Mutating a minibinder against a rubrerythrin diiron-binding domain

The binder covers a helical surface of its target, a bacterial rubrerythrin diiron-binding domain-containing protein, where nonpolar side chains lie among charged ones. Every structure and outcome here is computed, not measured.

Target: MNKDEKLEALNLALTNEKKEKEFYLMHAGRTKNKIGKDMFLSIAADEDVHYSKLLELYGKLEERGKWPEDFEATMSSSKLGVIIDRVINEAANSGEVDAEDERAVEIAIDFEREAEDFYKKLAGKAENESERDFFDMLASFEREHRLSLEDTLDYFRDPQEWLERKGGRHLDGA

Starting binder, 69 residues: NRLKKLTKEQRELALELLQEEYNETVEEFAEEFAEDYDAEDEEAFQETLEEYDEFVKEINEFRQAILSA

Modelled complex:
Amino acid sequence: MNKDEKLEALNLALTNEKKEKEFYLMHAGRTKNKIGKDMFLSIAADEDVHYSKLLELYGKLEERGKWPEDFEATMSSSKLGVIIDRVINEAANSGEVDAEDERAVEIAIDFEREAEDFYKKLAGKAENESERDFFDMLASFEREHRLSLEDTLDYFRDPQEWLERKGGRHLDGA
Amino acid sequence: NRLKKLTKEQRELALELLQEEYNETVEEFAEEFAEDYDAEDEEAFQETLEEYDEFVKEINEFRQAILSA
């Protein structure tokens, strides 16, 4: 990709990260389920980190016309798995889940999948290893978001089946 | 004035208190986002988002100051 194509891709990435953050913050405010609320807030915090890093990259690329050699690509990520594991320890008191909560997670899974695919495509078009590694890292973060949301949806839809699967018991008569 | 140099225990307490403030304030912002959305008030939603973004920036600056002290 030339400079202008890269800047357009980064601008689209920035727009998408901002829209995802808005979605997560709004549903964190609406949900009465503690697991869902903590999941939405944690993912929104990750989107803040992604946005800040993408904005830094956009500015350096725009100024220099090429991938910045001094760009530090590393980012921290939320520990989303810990949030769901809390269900095993707090099963009876996470709060109500309604149809709006399930639909929000379904929508989130879809746009996290689209974000994962978008960053994979950018990694595939990368001109150097540093560029590819950065977009591969973003794709892996969006994949972690999607997998954690998929697990949350399973819990929302059938908590008992979810607990049996996560509890580590083997069902002999099945 | 300048930040006083912190002991390890003081740094850990300051980070804990900052995290508590962040968690409480983010929950308040989340409620405002939901209210703005339910009211279909796009201008209010964007104003809340600007305030949220400024808050996150301030928290990160304080966190770095504590870590550097």

The binder's first helix lies on target Leu25, Met26, Ala28, Gly29 and Arg30, and its second reaches target Lys18, Lys21, Glu22 and Asp48. Each trial mutates the best binder so far, called the reference.

1. The mutations are p.Ala34Asp and p.Gln46Tyr. Ala34 rests on target Gly29 and Arg30, while Gln46 has no lasting contact. According to the prediction, the variant binds worse than the reference. It cannot be placed reliably on the target. A carboxylate may be hard to accommodate so near the backbone at Gly29, though the tyrosine could also contribute.

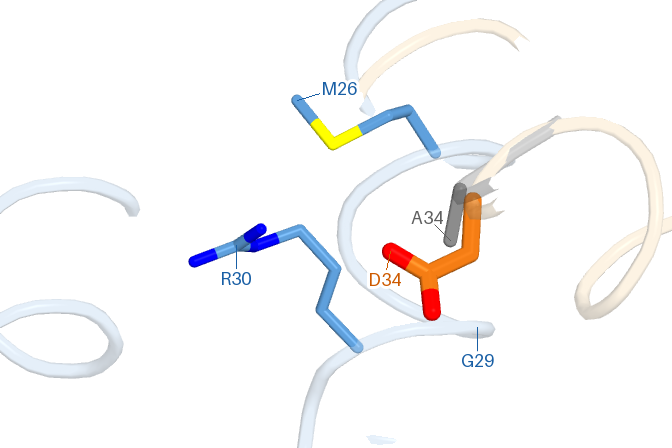
Binder p.Ala34Asp near target Met26, Gly29 and Arg30, overlaid on the reference pose, with the old side chain gray, the new one orange and target residues blue. The close-ups each come from a single predicted structure, whose polar contacts are dashed; the description keeps to bonds found in a majority of the models.

2. Here p.Tyr37Val accompanies p.Asp53Asn. Tyr37 leans on target Met26, and Asp53 forms a salt bridge with target Lys21 while sitting near the like-charged Asp48. The computed verdict is unfavorable, and no dependable pose emerges. Valine probably falls short of Met26, and neutral asparagine would give up the salt bridge along with the repulsion.

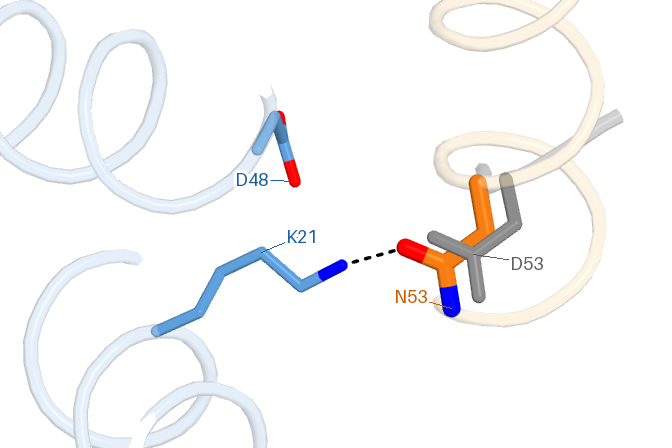
Binder p.Asp53Asn with target Lys21 and Asp48.

3. This trial combines p.Glu27Phe and p.Gln46His. Glu27 grazes target Leu41, and Gln46 holds no steady contact. Predicted binding drops, and the placement becomes uncertain. Removing an acid near target Lys37 may be costly, but the original contacts are too sparse to explain the result.

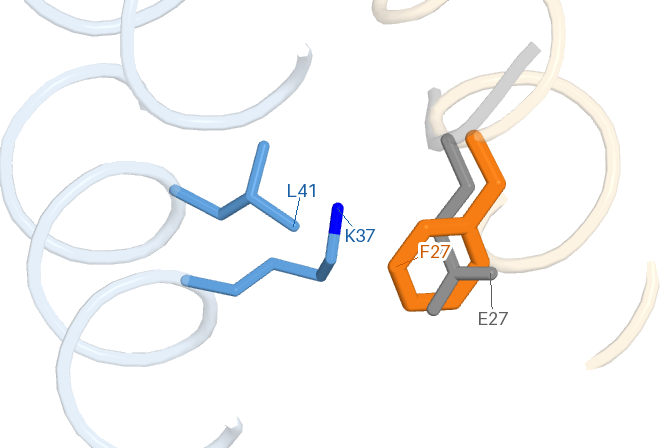
Binder p.Glu27Phe near target Lys37 and Leu41, overlaid on the reference pose.

4. Now p.Asp38Pro is paired with p.Asp53Asn. Asp38 makes no stable contact, whereas Asp53 bridges to target Lys21. Versus the reference, the variant is expected to bind worse. Its pose is unresolved. Proline may disturb the first helix, and losing the charge at position 53 is again a possible cause.

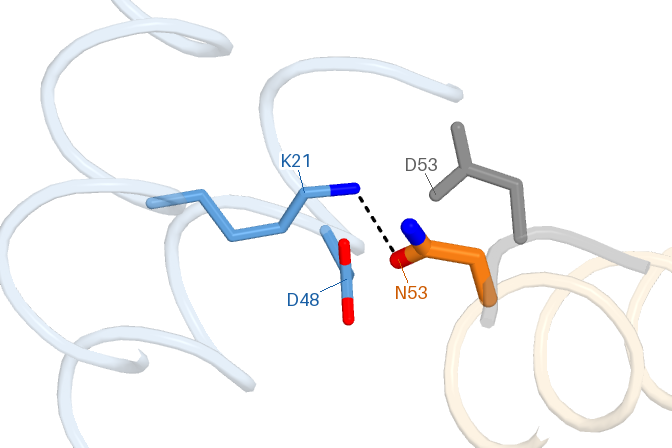
Binder p.Asp53Asn beside target Lys21 and Asp48.

5. The single mutation is p.Tyr52His. Tyr52 lies against target Lys21, Leu25 and Asp48, and hydrogen bonds to Asp48. With histidine in place, the modelled binder plausibly binds worse, and it finds no convincing position. The shorter, more polar ring may give up tyrosine's contacts without supplying anything in return.

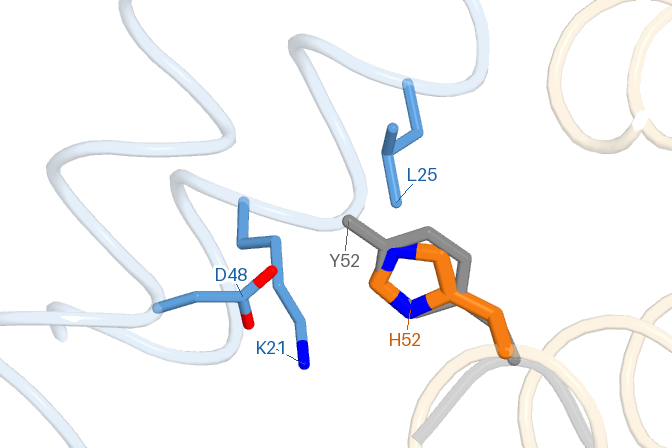
Binder p.Tyr52His with target Lys21, Leu25 and Asp48.

6. Two arginines enter through p.Val26Arg and p.Ala30Arg. Val26 only brushes target Leu41, and Ala30 sits against target Ala28. Per the model, the pair probably impairs recognition severely. No reliable complex results. Alanine meeting alanine suggests a close approach of the helices, with little room for a long, charged side chain.

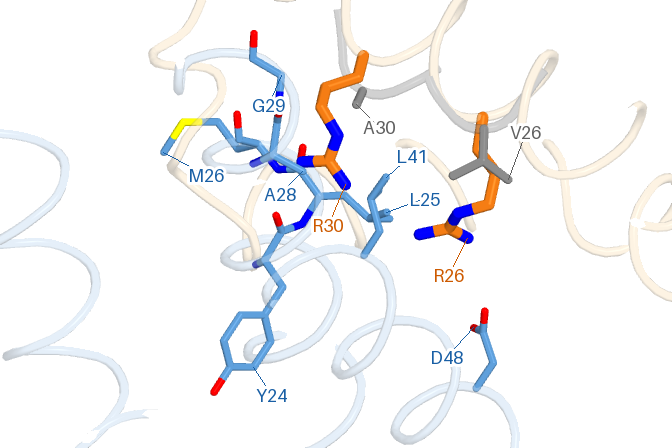
Binder p.Val26Arg and p.Ala30Arg near target Leu25, Ala28, Gly29 and Leu41, overlaid on the reference pose.

7. The mutations are p.Phe45Tyr and p.Lys57Leu. Phe45 rests against target Glu22, and Lys57 has no persistent contact. The prediction has this variant binding better, so it becomes the reference. Tyr45 still rests on Glu22, and Leu57 stays clear of the target. A hydroxyl may suit the acidic neighbor, but the contacts do not explain the gain or show which mutation supplies it.

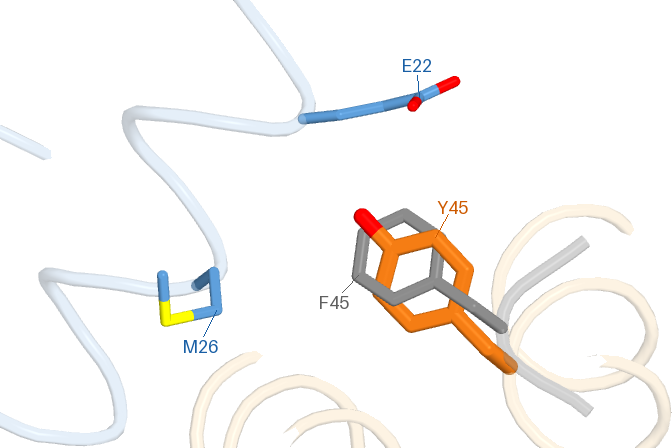
Binder p.Phe45Tyr with target Glu22 and Met26.

8. Next comes p.Phe33Leu alone. In the current reference, Phe33 contacts target Leu25. The computed verdict is favorable, and the mutation is carried forward. Leu33 touches both Leu25 and Met26. A smaller, flexible hydrophobic side chain seems to settle against this nonpolar pair more easily than a rigid ring.

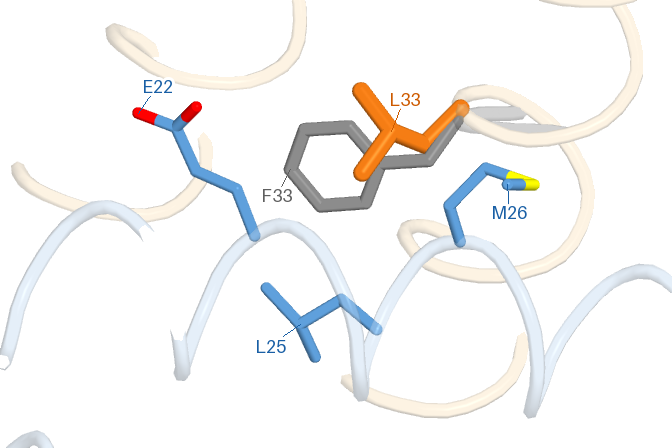
Binder p.Phe33Leu with target Glu22, Leu25 and Met26.

9. This trial joins p.Ala30Phe to p.Tyr52Glu. Ala30 meets target Ala28, while Tyr52 contacts target Lys21, Leu25 and Asp48, hydrogen bonding to the last. Predicted binding drops sharply, leaving no trustworthy pose. Phenylalanine probably crowds the tight space at position 30, and glutamate would bring a negative charge toward Asp48. Either could be responsible.

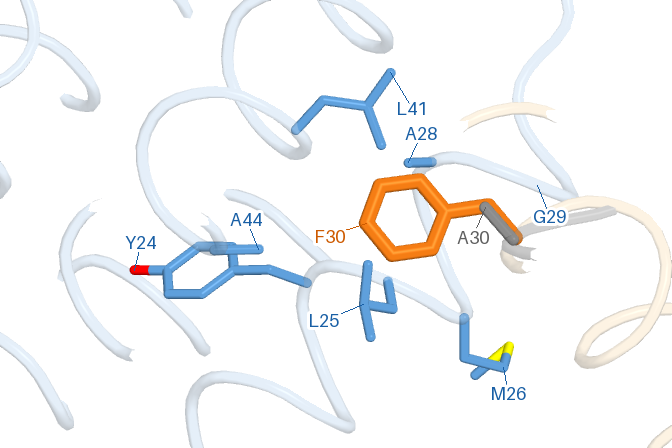
Binder p.Ala30Phe near target Leu25, Ala28, Gly29 and Leu41, overlaid on the reference pose.

10. Two glycines arrive with p.Ala34Gly and p.Tyr37Gly. Ala34 touches target Gly29 and Arg30, and Tyr37 covers target Met26. Against the reference, the variant is expected to bind far worse. Its position on the target is unsettled. Glycine removes both side chains and tends to loosen helices, so packing and shape may suffer together.

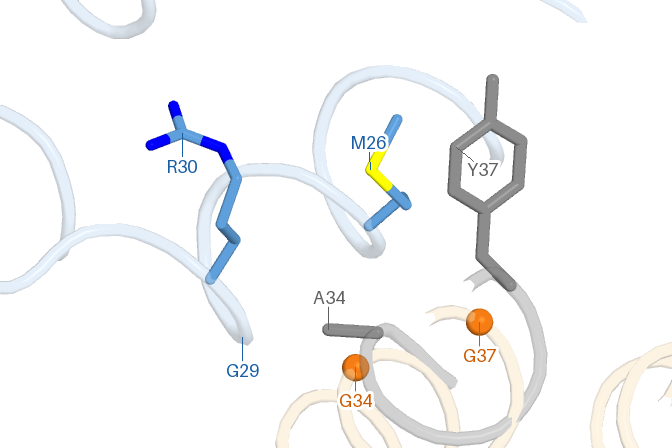
Binder p.Ala34Gly and p.Tyr37Gly with target Met26, Gly29 and Arg30.

11. The lone mutation is p.Leu33Trp. Leu33 nestles against target Leu25 and Met26. With tryptophan there, the modelled binder plausibly binds much worse, and no clear pose survives. Since leucine also outperforms phenylalanine here, the likely limit is size: a bulky ring may hold the helices apart.

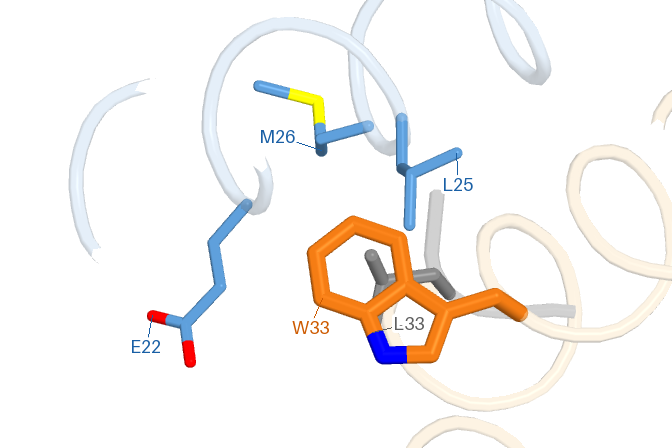
Binder p.Leu33Trp with target Glu22, Leu25 and Met26.

12. Here p.Asn23Met accompanies p.Tyr52Ser. Asn23 has no steady contact, while Tyr52 lies on target Lys21, Leu25 and Asp48 and hydrogen bonds to Asp48. Per the model, the pair probably enhances recognition, and it becomes the reference. Met23 packs against target Leu41 and Ala45, and Ser52 hydrogen bonds to Lys21. Binder Tyr22 now rests on Ala45 and takes over the bond to Asp48, while binder Ala30 gains contact with Leu25. Methionine may anchor the first helix as the small serine makes room for it, though neither mutation is tested alone.

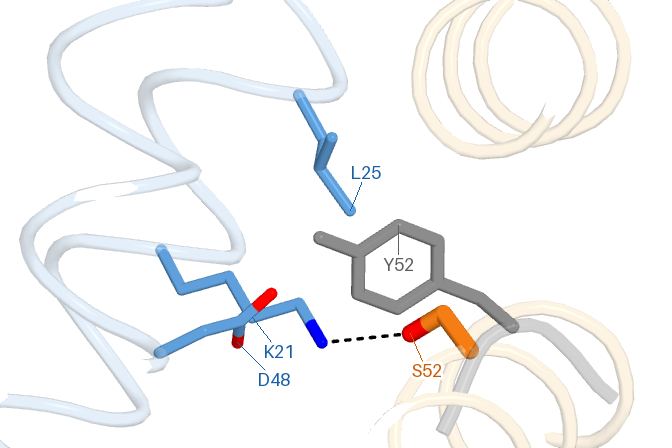
Binder p.Tyr52Ser with target Lys21, Leu25 and Asp48.

13. The mutations are p.Ala34Gln and p.Asp53Lys. Ala34 sits on target Gly29, and Asp53 now forms salt bridges with both target Lys18 and Lys21, still close to Asp48. According to the prediction, the variant binds far worse. It lacks a credible pose. The charge reversal would set lysine against two lysines, and glutamine may be too long for the space over Gly29.

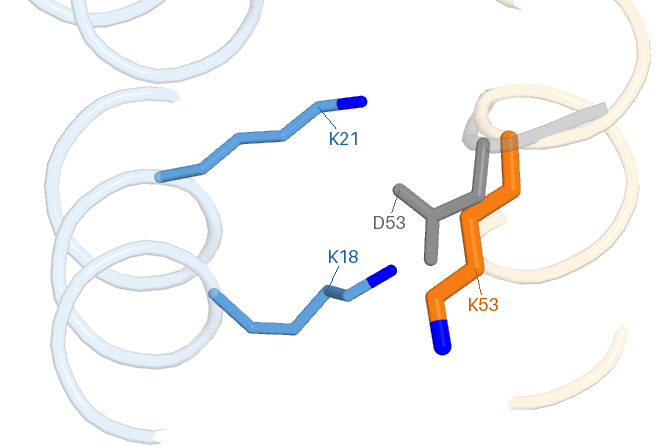
Binder p.Asp53Lys near target Lys18 and Lys21, overlaid on the reference pose.

14. This trial combines p.Ala30Gln and p.Asn60Ala. Ala30 fits against target Leu25 and Ala28, and Asn60 hydrogen bonds to target Ser52. The computed verdict is strongly unfavorable, with the placement in doubt. Alanine's side chain cannot keep that bond, and glutamine, like arginine and phenylalanine, may overfill position 30.

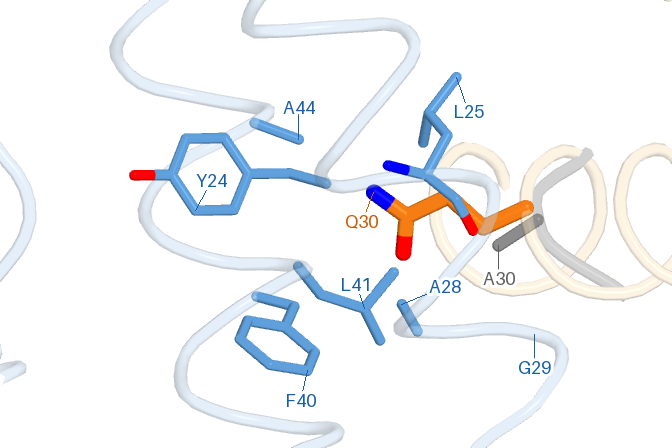
Binder p.Ala30Gln near target Leu25, Ala28, Gly29 and Leu41, overlaid on the reference pose.

15. Now p.Leu33Tyr is paired with p.Leu49His. Leu33 contacts target Leu25 and Met26, and Leu49 rests on target Glu22. Predicted binding falls steeply. Tyr33 keeps both contacts, and His49 touches Glu22 and adds a hydrogen bond to it. However, binder Tyr45 loses its packing and a hydrogen bond to Glu22, and binder Met23 leaves target Ala45. Histidine may displace Tyr45, or the ring at position 33 may shift the helix, so a new bond can come at a greater cost elsewhere.

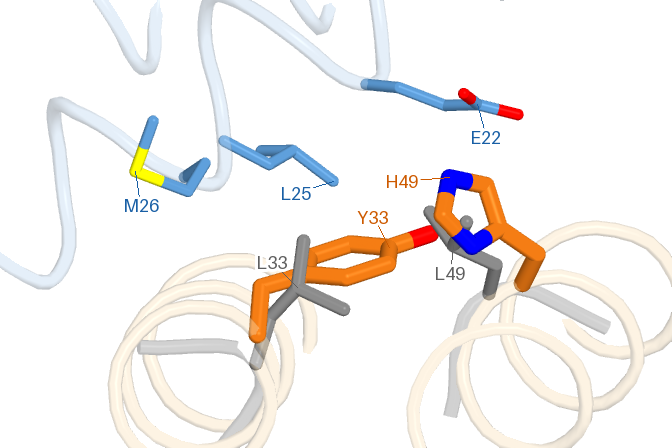
Binder p.Leu33Tyr and p.Leu49His with target Glu22, Leu25 and Met26.

16. The mutation p.Tyr22Phe removes a single hydroxyl. Tyr22 lies on target Ala45 and hydrogen bonds to target Asp48. Versus the reference, the variant is expected to bind far worse, and it has no well-defined pose. Because the ring remains, the hydroxyl's bond to Asp48 is probably an important anchor.

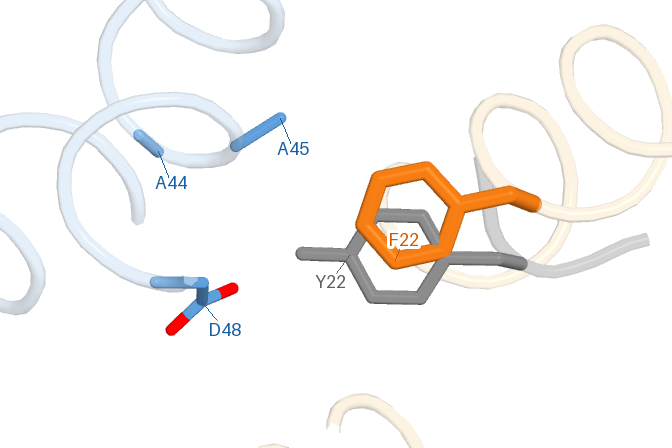
Binder p.Tyr22Phe with target Ala44, Ala45 and Asp48.

The best design overall is the reference from trial 12, carrying p.Asn23Met, p.Phe33Leu, p.Phe45Tyr, p.Tyr52Ser and p.Lys57Leu. It is predicted to bind far better than the starting binder, with a confidently modelled interface.

Final binder: NRLKKLTKEQRELALELLQEEYMETVEEFAEELAEDYDAEDEEAYQETLEESDEFVLEINEFRQAILSA

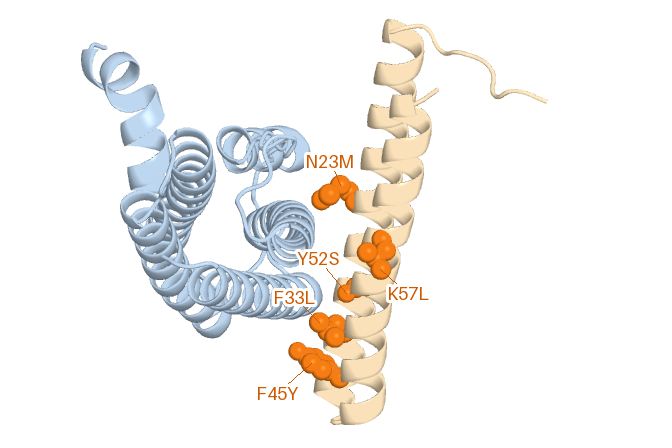
The whole final complex, with the target pale blue, the binder pale orange and the side chains that differ from the start as orange spheres.

For this target, the predictions favor a closely fitted nonpolar center. Binder positions 30 and 34 appear to need alanine, facing target Ala28 and Gly29. Position 33 does best with leucine against target Leu25 and Met26, while Tyr37 also covers Met26 and Met23 reaches target Leu41 and Ala45.

Around that center, they favor matched polar partners: binder Tyr22 for target Asp48, Asp53 for target Lys18 and Lys21, Tyr45 beside Leu49 for target Glu22, and Asn60 for target Ser52. Binder Ser52, alongside Met23, bonds to target Lys21, and binder Glu27 and Glu31 pair with target Lys37.

Single mutations give the clearest warnings, against large rings at position 33, loss of the hydroxyl at 22 and histidine at 52. Paired mutations argue less directly against enlarging positions 30 and 34, shrinking 37, putting glycine or proline in the first helix, and removing or reversing the negative charge at 53.